# Designing a nanobody against a Crossiella family I36 peptidase inhibitor

Target, a peptidase inhibitor of family I36 from Crossiella: MTALIGSTLAGSALTGTAAAAPNSPCPHSGALCLWDQENYQGNPFNVRALDPAVGTCVDLFDHRWGEGRAKSGFNNGARTASLFTSRSCTGRPYPIDSGSGHPSIPIKSNSVYVY

Starting nanobody, numbered sequentially along the chain: DVQLVESGGGLVNPGGSLRLSCAASGRTVSTIDTGWFRQAPGKEREFVVAIDWRGAIVDAVSLEGRFTISRDNAKNTVYLQINSLRPEDTAVYYCASIEPGEYRPLREASAFDYWGQGTLVTVSS

Folding the sequences together gives this model.
Amino acid sequence: MTALIGSTLAGSALTGTAAAAPNSPCPHSGALCLWDQENYQGNPFNVRALDPAVGTCVDLFDHRWGEGRAKSGFNNGARTASLFTSRSCTGRPYPIDSGSGHPSIPIKSNSVYVY
Amino acid sequence: DVQLVESGGGLVNPGGSLRLSCAASGRTVSTIDTGWFRQAPGKEREFVVAIDWRGAIVDAVSLEGRFTISRDNAKNTVYLQINSLRPEDTAVYYCASIEPGEYRPLREASAFDYWGQGTLVTVSS
Repeated sequence: MTALIGSTLAGSALTGTAAAAPNSPCPHSGALCLWDQENYQGNPFNVRALDPAVGTCVDLFDHRWGEGRAKSGFNNGARTASLFTSRSCTGRPYPIDSGSGHPSIPIKSNSVYVY
Repeated sequence: DVQLVESGGGLVNPGGSLRLSCAASGRTVSTIDTGWFRQAPGKEREFVVAIDWRGAIVDAVSLEGRFTISRDNAKNTVYLQINSLRPEDTAVYYCASIEPGEYRPLREASAFDYWGQGTLVTVSS
């Protein structure tokens, strides 16, 4: 009768602390940080949505960040961001979960949905 | 075409906050891209933050999230909230806009066609 297990340590909503971007942390709370080199190196591009409850699609090509320029990324936002090879956030998503860093992004992205 | 008028600058103490306004006319702010830039004395104009018509916000990495852009469609105004002000934030702040289009990198001042006159923010030391 001890469903104490159900007390799944609410406080231990051990929200995955962001997988560390080892030498290049994303300094903007709520933003997705992208870099044009692997391992969080090179020029950064930080983006977030005006309304984080809804999110928005960002046309990376329009910002001169398309064609797979994003080589690594760290999601400092609360919700999963998704990269796409299309410019319209359509097609198969490449997810970057909240608090996660991807030192290598293998897709030729042209858009990203952010919150 | 588009006209932009900044306001809200002034003298503030370190650690304080300030909200700048960019009132637009000629187009509604939800149909254009808007950016904030600043220029400190003797320095190059520097990108601060921009918002595109779809609500995507692009931030300058070096400013560490102390600058928040927002948009009020009813007042046709874009705001820049500046928190935790530091003496190095002293600059003339400019808002700029451009109609959405192809290949318009909003972090570059050269992408913008329309500019306001600027508003001076001075952070006392």

Every structure and outcome here is a computer model's prediction, not a laboratory measurement.

## Design 1: Leu106Trp

Does Leu106Trp reduce predicted binding to the target?

Prediction: Yes, it reduces it. In the binder's CDR3, both leucine and tryptophan rest against target His63. However, binder Val61 loses its backbone hydrogen bond to target His28, and binder Arg107 leaves target Phe45. The bulkier ring may unsettle these contacts. The starting design remains the incumbent, the best so far.

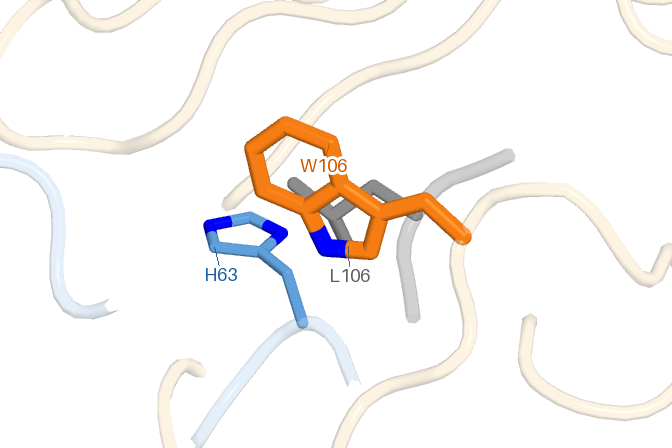
Leu106Trp beside target His63, with the old side chain gray, the new one orange and target residues blue. The close-ups each come from a single predicted structure, whose polar contacts are dashed; a bond that most other predictions lack is treated as absent in the text.

## Design 2: Ile57Ser

Is the Ile57Ser variant's predicted binding stronger or weaker?

Prediction: Much weaker. Binder Ile57, in CDR2, forms a backbone-to-backbone hydrogen bond with target Arg48 and lies across Arg48, Ala49 and Leu50. With serine, the model cannot place the binder reliably. A small polar side chain probably cannot replace that hydrophobic cover. The incumbent stays.

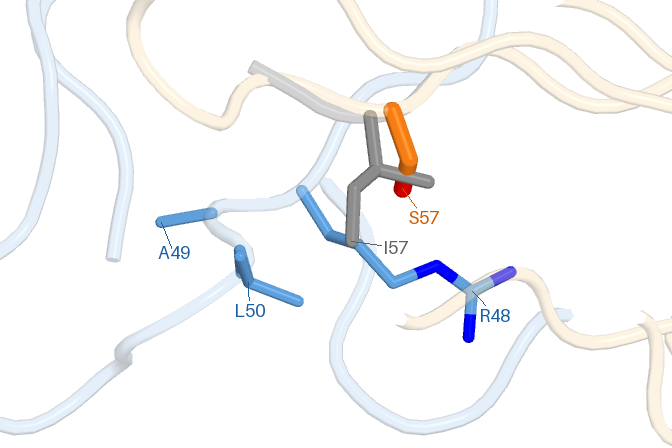
Ile57Ser with target Arg48, Ala49 and Leu50.

## Design 3: Asp33Asn and Val58Ile

What do Asp33Asn and Val58Ile together do to predicted binding?

Prediction: They enhance it. Binder position 33, in CDR1, has no lasting target contact before or after. In CDR2, Ile58 keeps valine's contact with target Phe45 and also reaches target His63. The extra carbon may improve the fit, but neither swap is tested alone. Both carry forward in the new incumbent.

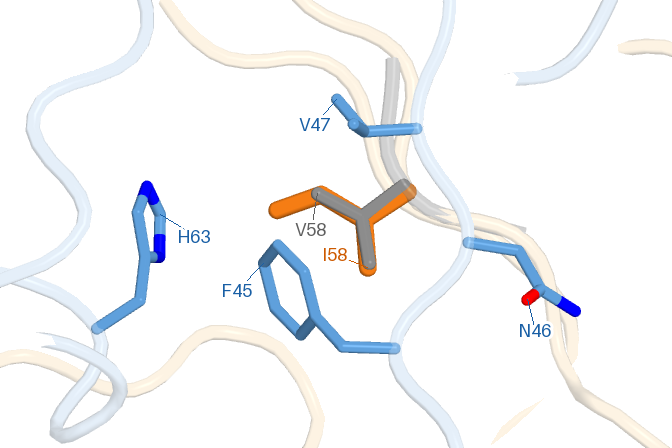
Val58Ile with target Phe45, Asn46, Val47 and His63.

## Design 4: Tyr103Gln

Does Tyr103Gln reduce the binder's predicted affinity?

Prediction: No, it raises it. Like tyrosine, this CDR3 glutamine touches target Phe61 and makes a backbone hydrogen bond to target Asp62. It adds packing and a backbone hydrogen bond with target Arg64. Elsewhere, binder Asp52 engages target His63 and binder Ala56 meets target Val58, though binder Arg107 leaves target Phe45. A slimmer, flexible side chain may let the loop settle better. This becomes the incumbent.

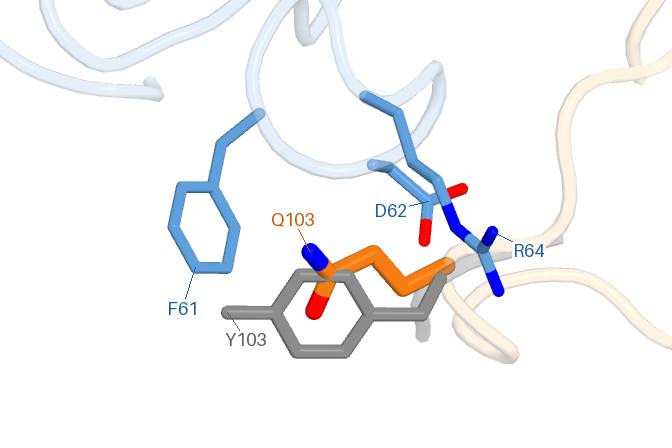
Tyr103Gln with target Phe61, Asp62 and Arg64.

## Design 5: Ile57Pro

Does Ile57Pro reduce predicted binding?

Prediction: Yes, sharply, and no reliable binding arrangement emerges. Proline lacks a backbone NH and constrains the chain, which could disrupt pairing with target Arg48. Like serine, it also lacks isoleucine's reach across target residues 48 to 50, a likely shared cause. The incumbent keeps Ile57.

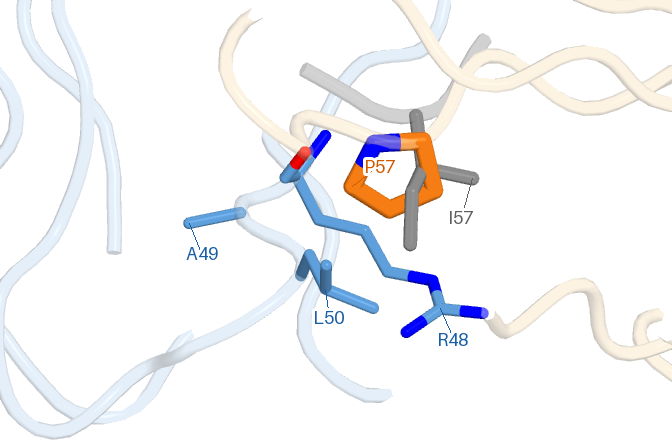
Ile57Pro laid onto the earlier design's pose, with target Arg48, Ala49 and Leu50.

## Design 6: Asp59Glu

Which word fits the Asp59Glu variant's predicted binding: stronger or weaker?

Prediction: Neither; about equal. Binder Asp59, in CDR2, pairs its backbone with target Asn46 and forms a salt bridge with target Arg48. Glutamate keeps the pairing but trades the bridge for packing against Arg48 and target His28, plus a hydrogen bond to His28. These contacts and the retained negative charge may compensate. The incumbent stands.

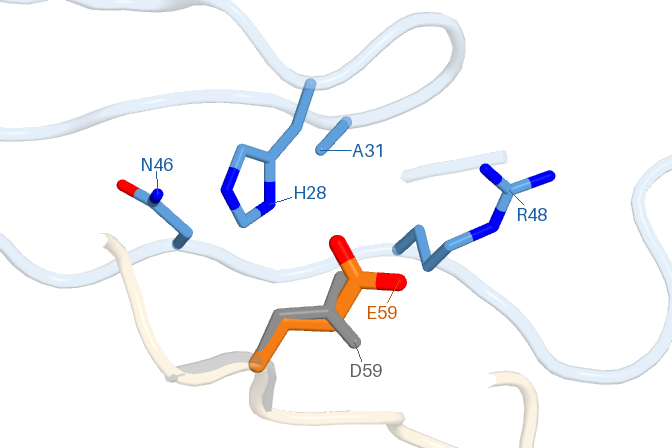
Asp59Glu with target His28, Ala31, Asn46 and Arg48.

## Design 7: Asp52Leu

What does Asp52Leu do to predicted binding?

Prediction: It leaves binding about unchanged. Leucine at this CDR2 position still touches target His63 but cannot make aspartate's hydrogen bond to it. Binder Ile58 gains contact with target Val47, while binder Ala56 loses target Val58. The hydrogen bond appears dispensable, and the swap is not kept.

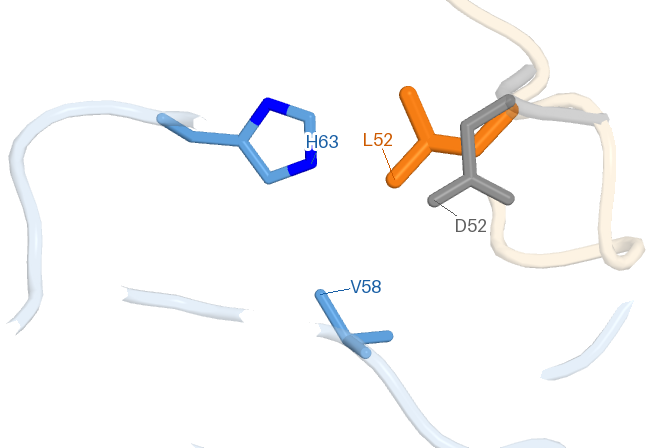
Asp52Leu with target Val58 and His63.

## Design 8: Arg54Lys and Ile58Phe

Do Arg54Lys and Ile58Phe reduce predicted affinity?

Prediction: No, they leave it about as is. In CDR2, Lys54 keeps the backbone hydrogen bond to target Thr56 and adds a bond to target Cys57's backbone. Phe58 extends its packing beyond target Phe45 and His63 to target Val47 and Val58. CDR3 gains contacts too, but binder Asp52 and Ala56 lose theirs, so gains and losses may cancel. Neither swap is kept.

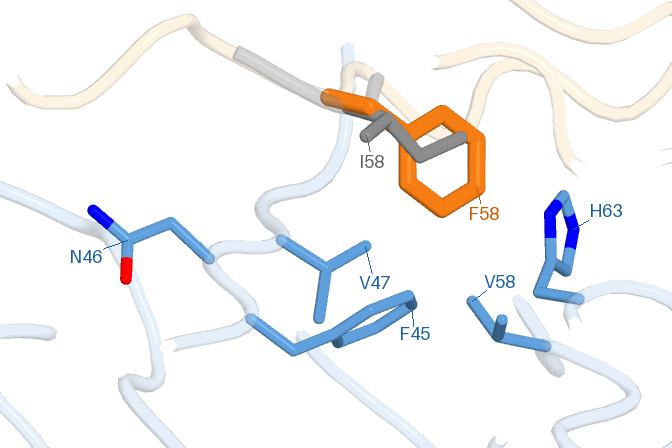
Ile58Phe with target Phe45, Asn46, Val47, Val58 and His63.

## Design 9: Arg107Phe

Does Arg107Phe reduce predicted binding?

Prediction: No, binding holds. This CDR3 swap exchanges a hydrogen bond to target Pro44's backbone for aromatic packing against target Phe45 and Trp65. Binder Pro105 gains contact with target His63 as binder Asp52 loses it. The trade seems even, so the incumbent stays.

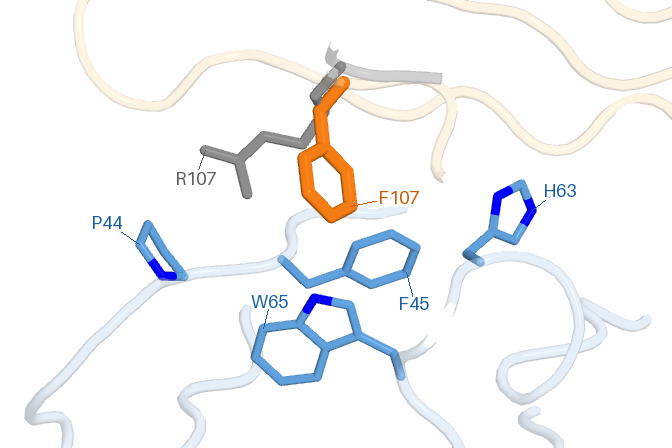
Arg107Phe with target Pro44, Phe45, His63 and Trp65.

## Design 10: Pro105Lys

Is the Pro105Lys variant's predicted binding stronger or weaker?

Prediction: Neither; about equal. Both residues at this CDR3 position lie against target Arg64, though lysine brings a like charge close to it. A new hydrogen bond from binder Gln103 to target Phe61's backbone may offset any repulsion. The incumbent is unchanged.

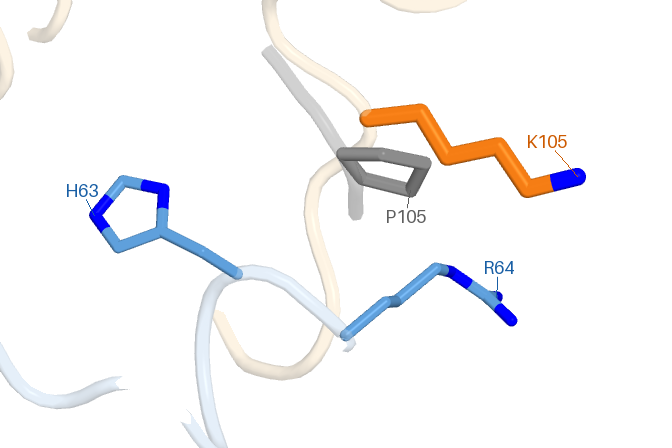
Pro105Lys with target His63 and Arg64.

## Design 11: Asp59Asn

What does Asp59Asn do to predicted binding?

Prediction: It impairs binding severely. Backbone pairing with target Asn46 survives, but the salt bridge to target Arg48 disappears. Asparagine is close to aspartate in shape but neutral, whereas the tolerated glutamate is acidic, so negative charge here seems to matter. The incumbent keeps Asp59.

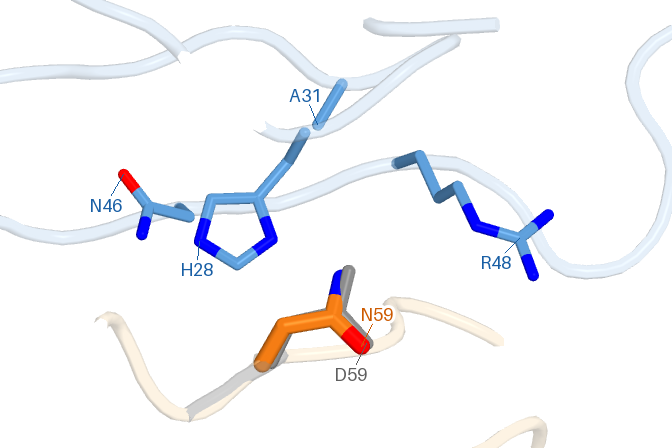
Asp59Asn with target His28, Ala31, Asn46 and Arg48.

## Design 12: Pro105Asp

Does Pro105Asp reduce predicted affinity?

Prediction: No, it raises it. Proline rests on target Arg64, while aspartate only grazes His63 and Arg64, and binder Arg107 now sits near the like-charged target Arg69. These contacts do not explain the gain. Attraction to Arg64 is possible, but no salt bridge appears, and lysine carries no clear penalty. This becomes the incumbent.

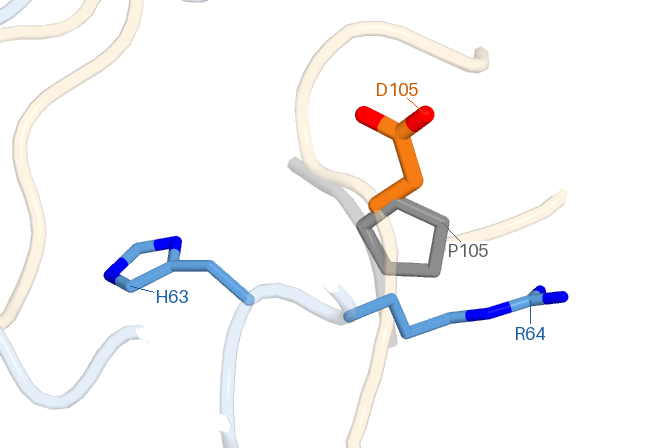
Pro105Asp with target His63 and Arg64.

## Design 13: Leu106Trp

Does Leu106Trp reduce the present incumbent's predicted binding?

Prediction: Yes, it reduces it. Tryptophan keeps leucine's contact with target His63. Binder Arg54 gains a bond to target Cys57's backbone and binder Ile58 touches His63, but binder Asp52 loses His63 and binder Ala56 loses target Val58. As in design 1, the large ring seems to disturb other contacts. Leu106 stays.

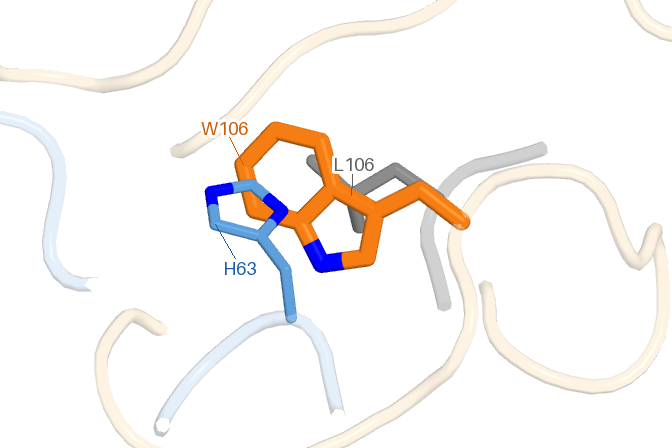
Leu106Trp with target His63.

## Design 14: Asp59Thr and Leu106Ala

With Asp59Thr and Leu106Ala, is predicted binding stronger or weaker?

Prediction: Weaker. Binder Thr59 keeps the backbone pairing with target Asn46 and adds another hydrogen bond there, but loses the Arg48 salt bridge and the His28 packing. Binder Ala106 hardly reaches target His63. Lost charge, lost packing or both could be responsible. Neither swap is kept.

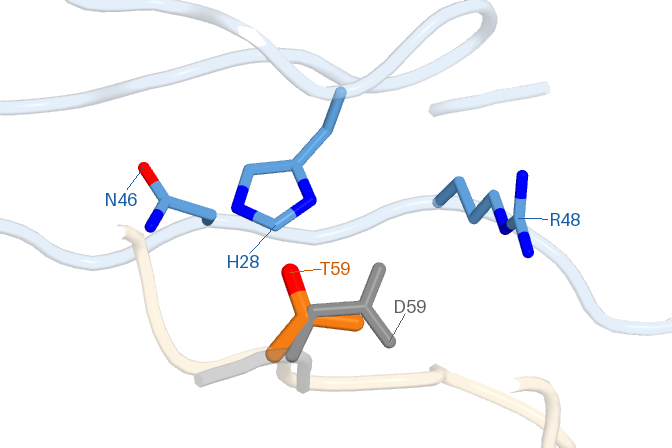
Asp59Thr with target His28, Asn46 and Arg48.

## Design 15: Arg54Val

What does Arg54Val do to predicted binding?

Prediction: It leaves binding about unchanged. Valine makes the same backbone hydrogen bond to target Thr56 as arginine. Lysine keeps it too, suggesting that the main chain does the work at binder position 54. The incumbent stands.

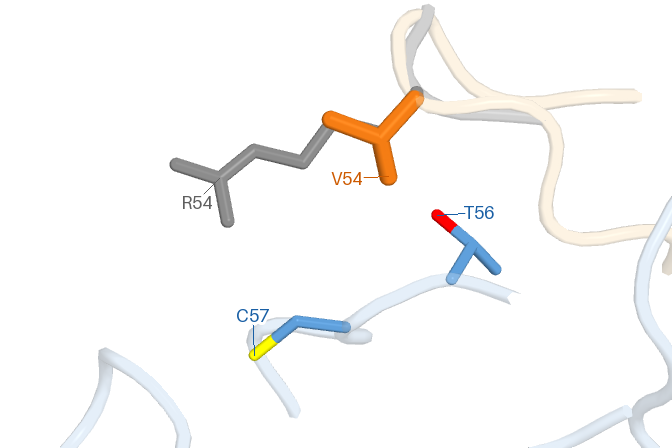
Arg54Val with target Thr56 and Cys57.

## Design 16: Ala56Glu and Ile58Val

Do Ala56Glu and Ile58Val reduce predicted affinity?

Prediction: Yes, greatly. In the incumbent's CDR2, Ala56 touches target Val58 and Ile58 touches target Phe45; the variant has no dependable placement on the target. Because the starting design accommodates valine at 58, the likelier cause is a long, charged glutamate crowding a hydrophobic spot, though it is not tested alone. Both swaps are dropped.

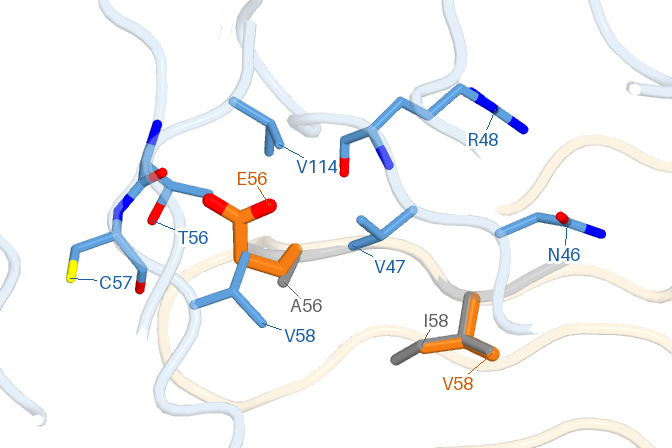
Ala56Glu and Ile58Val laid onto the earlier design's pose, with target Asn46, Val47, Arg48, Thr56, Cys57, Val58 and Val114.

## Design 17: Asp59Asn and Asp105Asn

Do Asp59Asn and Asp105Asn reduce predicted binding?

Prediction: Yes, substantially. Binder Asn59 retains contact with target His28 and Asn46 but loses the Arg48 salt bridge. Binder Asn105, like aspartate, only brushes target His63 and Arg64. Asp59Asn alone causes a large predicted drop in design 11, so it could account for this one. The incumbent stays.

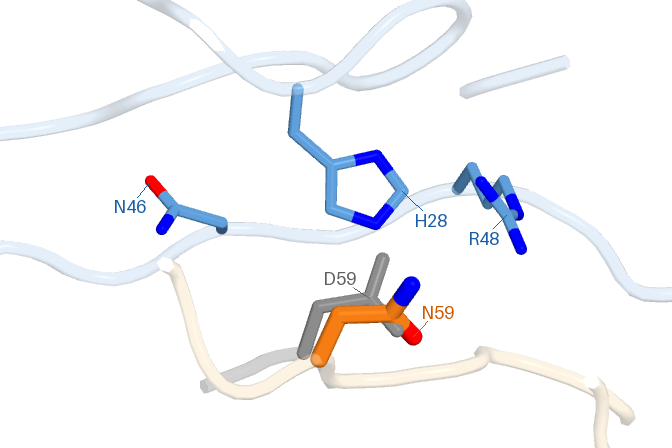
Asp59Asn with target His28, Asn46 and Arg48.

## The best design

Design 12 is the overall best, carrying Asp33Asn, Val58Ile, Tyr103Gln and Pro105Asp. It has a confidently modelled interface and is predicted to bind far better than the start.

Its sequence: DVQLVESGGGLVNPGGSLRLSCAASGRTVSTINTGWFRQAPGKEREFVVAIDWRGAIIDAVSLEGRFTISRDNAKNTVYLQINSLRPEDTAVYYCASIEPGEQRDLREASAFDYWGQGTLVTVSS

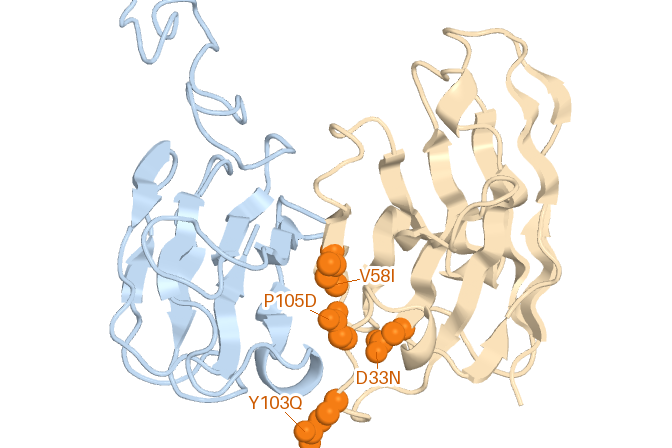
The whole final complex, with the target pale blue, the binder pale orange and the side chains that differ from the start as orange spheres.

## What this target wants from a binder

The predictions favor a CDR2 that pairs its backbone with target Asn46, Arg48 and Leu50. Along this stretch, they prefer hydrophobic isoleucine at binder position 57 and an acidic residue at 59, near target Arg48. Position 58 suits a hydrophobic side chain against target Phe45, and 56 probably needs to stay small.

In CDR3, the modelled interface rests on backbone hydrogen bonds from binder residues 101 to 104 to target Asp62, and on a medium-sized leucine at 106 against target His63. Glutamine is favored over tyrosine at 103, and aspartate over proline at 105. Binder positions 52, 54 and 107 tolerate the substitutions tried.

The predictions argue against serine or proline at 57, loss of negative charge at 59, tryptophan at 106 and, less certainly, glutamate at 56.